# Mutations in a minibinder against a Salegentibacter response regulator

Target, a response regulator from Salegentibacter (possibly a single domain of it): MKILLVDDDPMAHLINEKLISAAMDDRNPEIISFYKANKALAFNLQHIRSNSLEKLYIFLDLNMPEFNGWDFLEGLKEFNDNKISVYILTSSISKTDRQKVAAYKFVKDYLVKPLSIPLITKIFNQEIVRCK

Starting design, a 93-residue minibinder: MTKEELLKEIEKLFKKRKELAEKRREIYRRRKASEEAIKKNAELMAKIGEYKTLIILLFDLGMFSKDDMEALKKDLEQKIAKLEKEIEEEEKQ

Predicted structure:
């Protein structure tokens, strides 16, 4: 599996990488950082076109300059690939934002920052059950 | 510098960042800044506290190399410099 971190904040990448590594030490996932959401989108589209069987788990910040998380979701929405799971990771507690992301089937949850070890453990225990 | 000394420096930088955000909160109160600006600064203050807590946790778990801590220190210094510039510009209005 690959875990993609999509956030313009370098501190978020360092913290989240270490939190994920601490929570999933026994699974050793590949973690890939994207500071620009358009580059993360290009990676996902290439993955879809390659017909790869590998699962992608994307932690996506909605608020980024120029090309934001909403632009990412729109760019991916016509490609309903069951190997791609998006977890929104944002500071917004807006009920409107939470309702809007529900329109995207590949969005699995709306998470308010910050991540935590228990939350990461819960996410990937649910994913293990789902994949079996 | 040791990892313990780097952590102390990082904690000082978090304190300075919090103090700057508190200064901006006071400027916003005095100038009757927009509701959006006030909310954004409050979110920054909460994020500063939460990230400090997570960094201490990850340090105690042994998750940071010395290079990681030096990168974190550098990032905090850049964020502080940016915040100082923003406050200076906002004081001129």
């Amino acid at each position: 599996m690959k875990i993609l971190l999509v956030d313009d904040d370098p501190m978020a990448h360092l913290i989240n990488e270490k939190l994920i590594s601490a929570a999933m030490d026994d699974r050793n996932p590949e973690i890939i950082s994207f500071y620009k959401a358009n580059k993360a989108l290009a990676f996902n589209l290439q993955h879809i076109r390659s017909n790869s069987l590998e699962k992608l788990y994307i932690f996506l910040d909605l608020n980024m300059p120029e090309f934001n998380g909403w632009d990412f979701l729109e760019g991916l929405k016509e490609f309903n690939d069951n190997k791609i799971s998006v977890y929104i990771l944002t500071s917004s507690i807006s009920k409107t934002d939470r309702q809007k992301v529900a329109a995207y089937k590949f969005v699995k949850d709306y998470l308010v920052k910050p991540l935590s070890i228990p939350l990461i453990t819960k996410i990937f225990n649910q994913e293990i059950v789902r994949c079996k | 510098m040791t990892k313990e000394e780097l952590l102390k420096e990082i904690e000082k930088l978090f304190k300075k960042r919090k103090e700057l955000a508190e200064k901006r909160r006071e400027i916003y109160r005095r100038r009757k800044a927009s509701e959006e600006a006030i909310k954004k600064n409050a979110e920054l203050m909460a994020k500063i506290g939460e990230y400090k807590t997570l960094i201490i946790l990850l340090f105690d778990l042994g998750m940071f190399s010395k290079d990681d801590m030096e990168a974190l220190k550098k990032d905090l210094e850049q964020k502080i410099a940016k915040l100082e510039k923003e406050i200076e510009e906002e004081e001129k209005q």

The site on the target is largely hydrophobic. Its helices supply P10, M11, A12, L14, I15, K18, L19, S21, A22 and I117, and its loops add D9, P114 and L115. The binder meets it mainly with helices 2 and 3 and the loop between them. All structures and outcomes are computed rather than measured, so every statement about binding is a prediction.

Mutations always refer to the binder. Each variant is made from, and compared with, the best design so far, initially the starting design.

## Y51E/L58V/L61P

Y51E/L58V/L61P ranks far worse. In helix 2, E51 loses the tyrosine's contact with target I15 and puts a negative charge near target D9. V58 gives up the leucine's hold on target I15, K18 and L19, and binder M63 leaves target A22. Proline at 61 may also distort the helix.

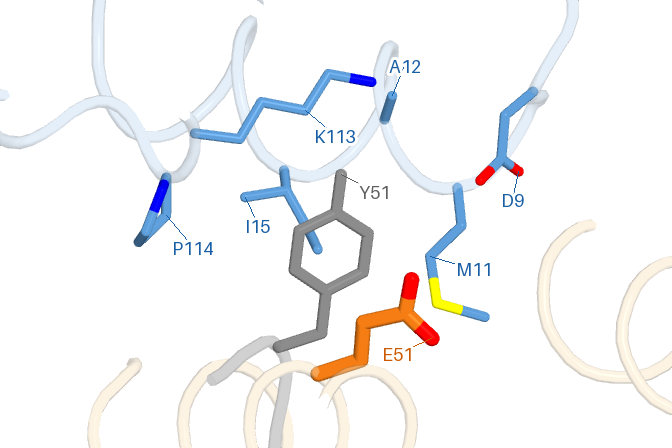
Y51E near target D9, M11 and I15, with the old side chain gray, the new one orange and target residues blue. The close-ups each come from a single predicted structure, whose polar contacts are dashed; only those that persist from model to model count as bonds in the text.

## Y51V/L72F

With Y51V/L72F, computed binding drops sharply. The small V51 loses target M11 and only grazes I15. In helix 3, F72 adds target I15 to the leucine's contacts, but binder F14 and F64 lose target M11 and L14, respectively. The larger ring may disturb neighboring packing.

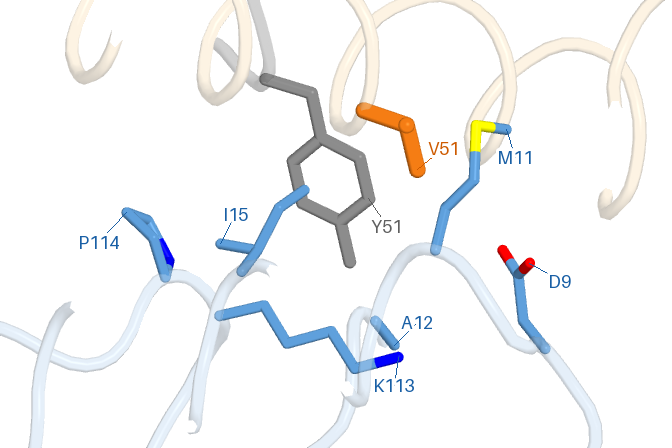
Y51V with target M11, A12 and I15.

## L58K/L61V

The predicted effect of L58K/L61V is strongly negative. Of the leucine's three target partners, K58 retains only a faint contact with L19, and V61 no longer brushes target I117. A lysine probably suits this position poorly, between hydrophobic side chains and the positive target K18.

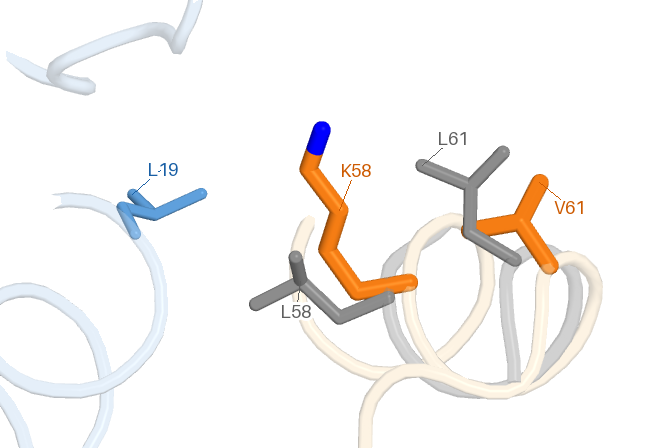
L58K/L61V beside target L19, with the old binder superimposed on the new pose.

## F14M/I80V

F14M/I80V leaves the ranking essentially unchanged. M14 in helix 1 loses the phenylalanine's contact with target M11, while position 80 in helix 3 has no consistent target partner before or after. The F14 contact appears dispensable.

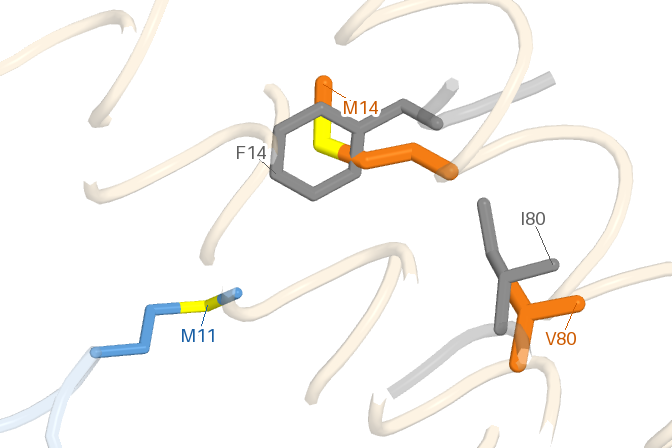
F14M/I80V with target M11.

## M63W/D68I/D75W

M63W/D68I/D75W is expected to hurt substantially, and the binder cannot be placed reliably. The mutations remove the loop methionine lying against target K18, S21 and A22, the salt bridge from D68 to target K18, and an acid near target D9. Losing the bridge may matter, but the new contacts are unknown.

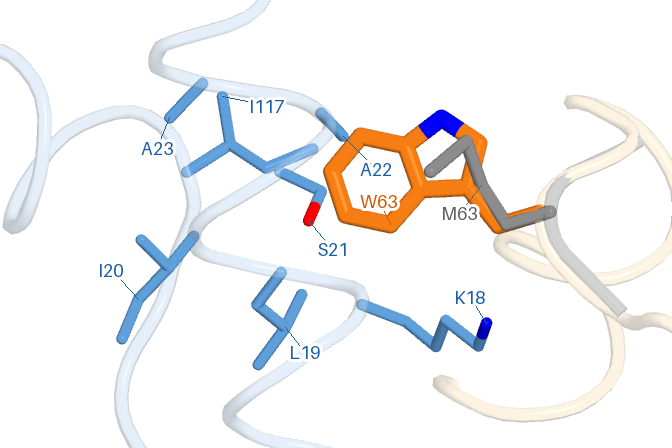
M63W near target K18, S21 and A22, with the variant superimposed on the earlier design's pose.

## L54I/L57A

Computed binding holds steady with L54I/L57A. In helix 2, I54 keeps target P114 but loses I15 and L19, and neither residue at 57 engages the target. A hydrophobic side chain of the same size seems acceptable at 54.

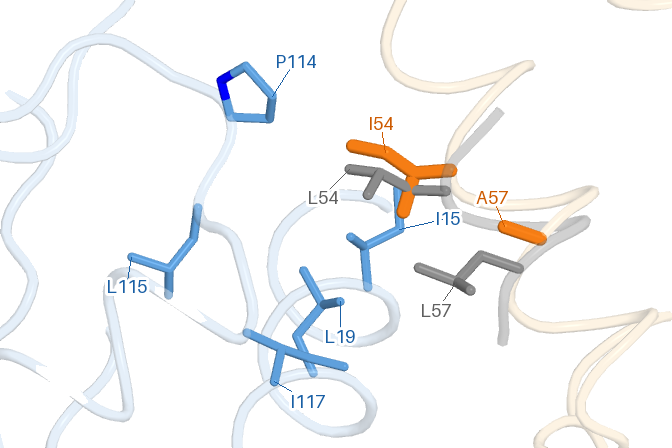
L54I/L57A with target I15, L19 and P114.

## L54F/L61F/F64Y

L54F/L61F/F64Y ranks much worse and yields no dependable model of the complex. All three side chains grow: L54 rests against target I15, L19 and P114, L61 lies near target I117, and loop residue F64 covers target L14 and K18. Crowding is a plausible cause.

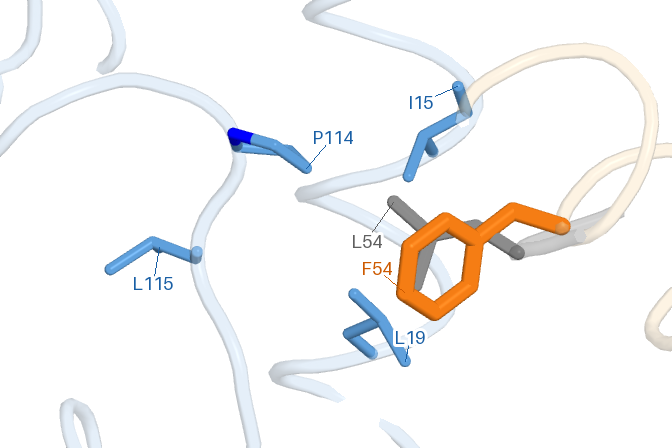
L54F with target I15, L19 and P114.

## L54F/L58M/D75L

The modelled interface deteriorates severely with L54F/L58M/D75L, leaving the binder's position uncertain. Both leucines that share target I15 and L19 change shape at once. Removing the acid near target D9 should ease repulsion, but any such benefit is evidently insufficient.

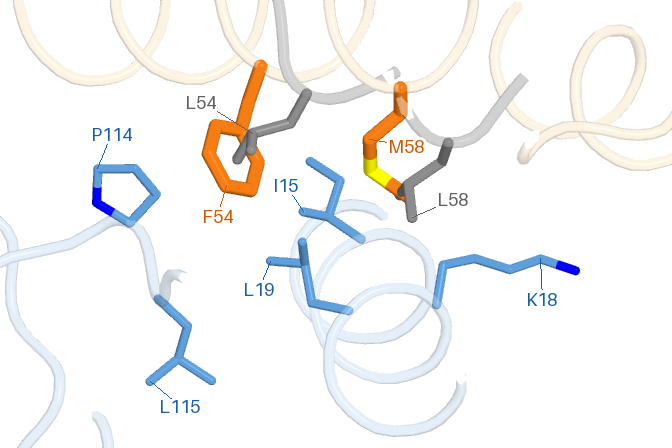
L54F and L58M with target I15, K18, L19 and P114.

## K47F/E50Y/L76M

For K47F/E50Y/L76M, the predicted effect is heavily negative, with no trustworthy pose. Two aromatic rings replace charged residues in helix 2: K47, which pairs with target D9, and E50, which skims target K113 and P114. The leucine against target M11 also changes, and the cause remains unresolved.

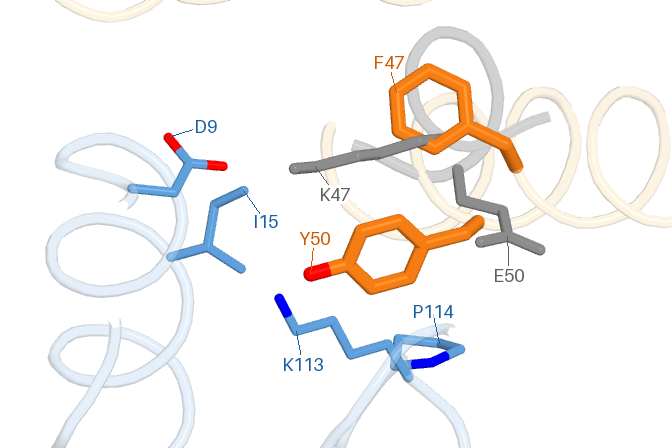
K47F and E50Y with target D9, K113 and P114.

## L54W/F64M

L54W/F64M lowers computed binding. W54 keeps the leucine's partners and reaches target S116, while binder M63 gains a backbone hydrogen bond to target K18 and binder D75 meets target P10. However, M64 loses target K18, and binder L58 loses target L19. The added bulk may displace packing that matters more.

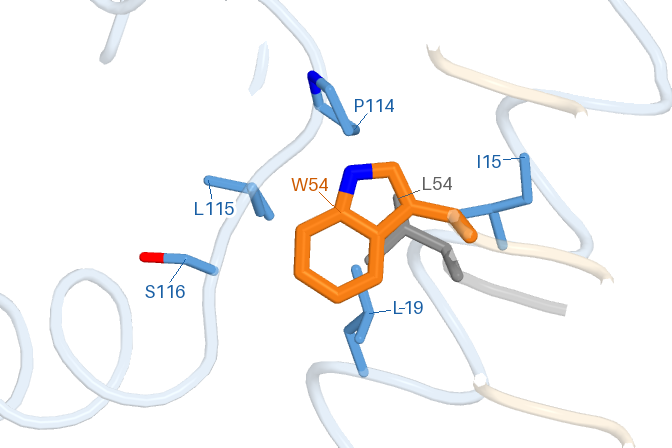
L54W with target I15, L19, P114 and S116.

## R17I/K47L/L72D

R17I/K47L/L72D ranks far below the best design so far, and its placement is unreliable. R17 in helix 1 has no regular target partner, but K47L removes a salt bridge to target D9. L72D puts a charge where leucine meets target M11 and L14, which is likely to be costly.

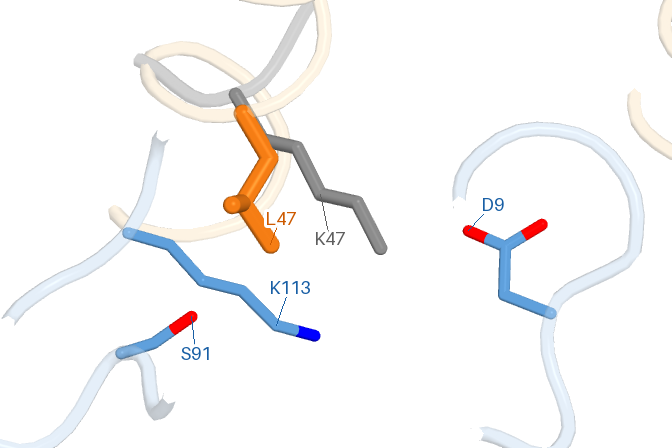
K47L near target D9, S91 and K113, with the variant superimposed on the earlier design's pose.

## L54F/I55T/L72M

L54F/I55T/L72M is expected to hurt. F54 loses target I15, and the smaller, more polar T55 hardly reaches it. M72 preserves the contacts with target M11 and L14, although binder F14 loses M11. Poorer coverage of target I15 is a reasonable explanation.

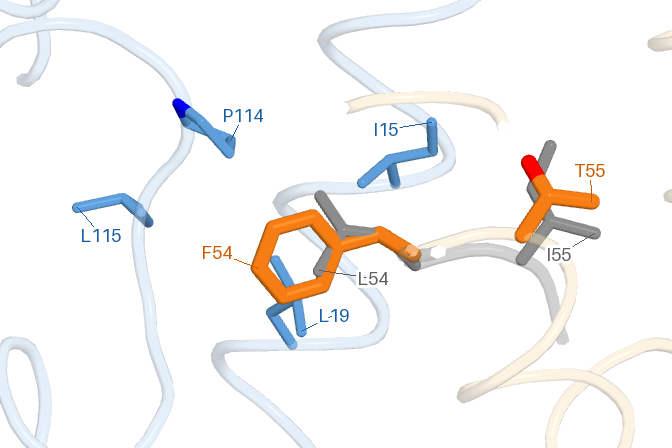
L54F and I55T with target I15, L19 and P114.

## M63Q/D75W/K79A

The predicted effect of M63Q/D75W/K79A is neutral. Q63 stays against target K18 and forms a backbone hydrogen bond with it, but loses S21 and A22. W75 replaces an acid near target D9 with a ring against target P10, M11 and L14, while A79 gives up a salt bridge to D9. Gains and losses may cancel.

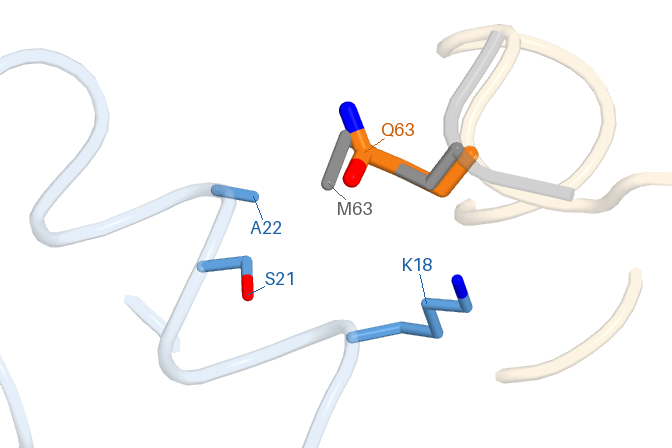
M63Q with target K18, S21 and A22.

## E50D/E70A

E50D/E70A ranks better and becomes the best design so far. The shorter D50 settles against target P114, which the glutamate only skims. Position 70 in helix 3 stays clear of the target, though alanine may favor the helix. Neither mutation is tested alone.

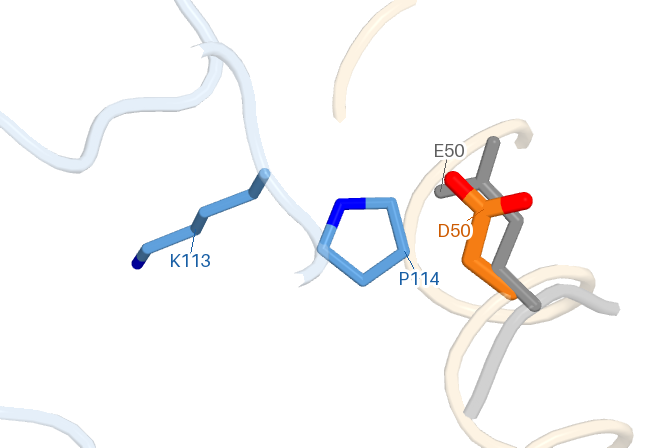
E50D with target K113 and P114.

## Y51D/D75M/L76A

Computed binding goes up with Y51D/D75M/L76A, and these mutations are carried forward alongside E50D/E70A. M75 replaces an acid near target D9 with a hydrophobic chain against target P10 and M11. Binder K79 also gains M11, while A76 and binder L72 largely or wholly release it, and binder F64 loses target L14.

D51 keeps target M11 and I15, loses A12, and brings its own negative charge near D9. The gain may therefore come from repacking around target M11 despite that repulsion, although no variant isolates the cause.

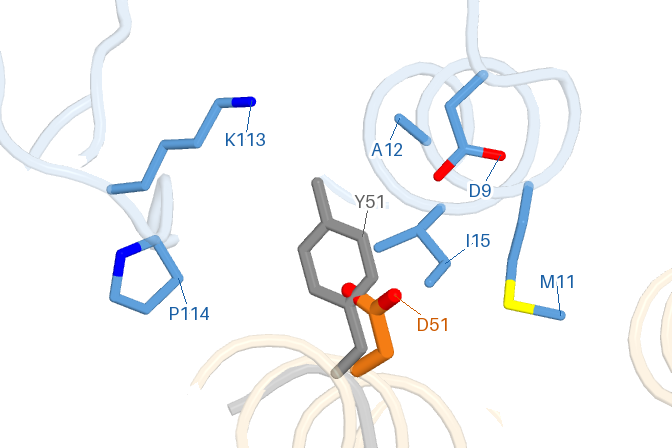
Y51D with target D9, M11, A12 and I15.

## K47V/L54I

K47V/L54I ranks level with the best design so far. V47 trades the salt bridge to target D9 for a glancing contact with S91. I54 keeps target I15 and L19 and adds P114, while binder D51 loses target M11. The bridge from K47 seems inessential here.

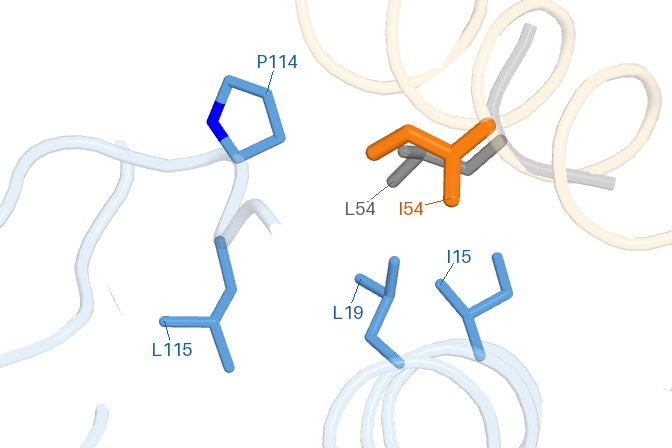
L54I with target I15, L19 and P114.

## E22I/K47L/D68E

With E22I/K47L/D68E, the modelled interface neither improves nor deteriorates. Position 22 in helix 1 remains out of contact, and L47 loses target D9. E68 preserves both the contact with target L14 and the salt bridge to K18, suggesting that either acid serves. Binder M63, F64 and L72 gain contacts without a net benefit.

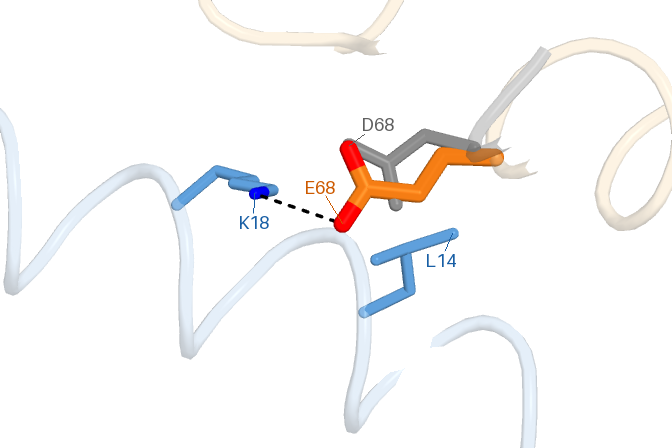
D68E with target L14 and K18.

## I55V/L58F/F64W

I55V/L58F/F64W sends computed binding steeply down, and no convincing pose emerges. Valine shortens a side chain that meets target I15, while larger aromatics replace two residues lying against target K18. This closely fitted region probably cannot absorb the combined change in shape.

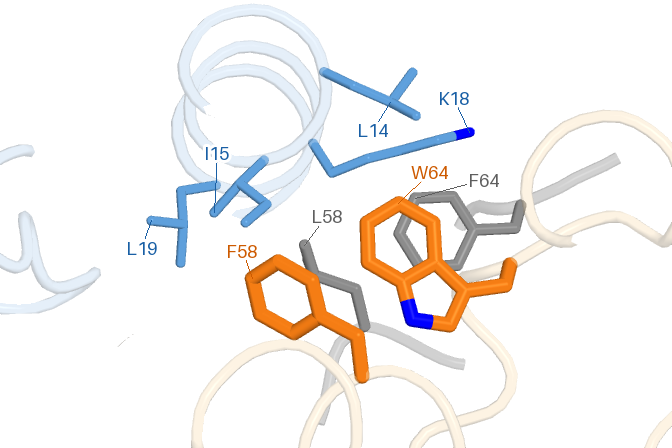
L58F and F64W with target L14, I15, K18 and L19.

## R17W/D50L

The predicted effect of R17W/D50L is negative. W17 grazes target M11 as the arginine does, and L50 meets target P114 as the aspartate does. The contacts do not explain the decline.

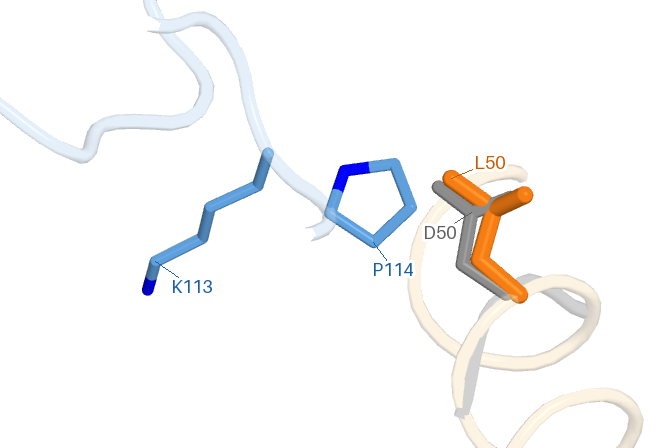
D50L with target K113 and P114.

## Final design

The best design overall carries E50D/Y51D/E70A/D75M/L76A. It ranks far better than the starting design, and its interface is predicted with confidence.

Final sequence: MTKEELLKEIEKLFKKRKELAEKRREIYRRRKASEEAIKKNAELMAKIGDDKTLIILLFDLGMFSKDDMAALKKMAEQKIAKLEKEIEEEEKQ

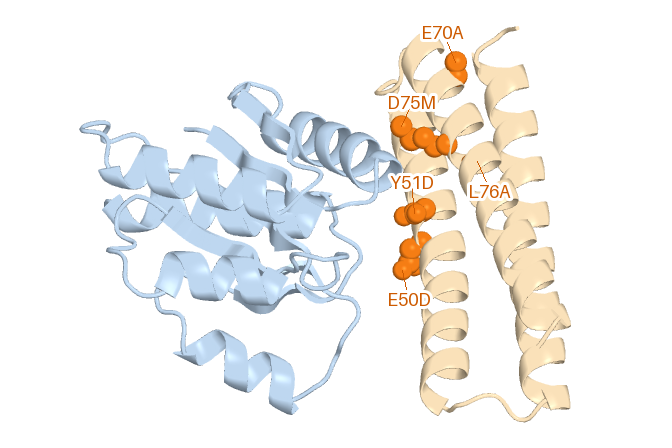
The final complex, with the target pale blue, the binder pale orange and side chains that differ from the start as orange spheres.

## What the predictions favor

The predictions favor medium-sized aliphatic side chains at binder positions 54, 55 and 58, covering target I15 and L19. Leucine or isoleucine works at 54, whereas every variant with an aromatic there ranks worse. So does every variant that replaces I55, L58, L61, F64 or L72. Those mutations always come with others, so keeping these residues is prudent rather than individually proven necessary.

Around this core, the modelled interface favors an acid at binder 68 to pair with target K18 and a short aspartate at binder 50 against target P114. Near target P10 and M11, it favors methionine at binder 75 in combination with D51 and A76. The salt bridges from binder K47 and K79 to target D9, and the contact from binder F14 to target M11, can each be lost in some variants without a net predicted cost.

The main changes to avoid are added bulk at binder 54, 58 and 64, smaller side chains that uncover target I15, and charges at binder 58 or 72, where leucines meet the target's hydrophobic surface.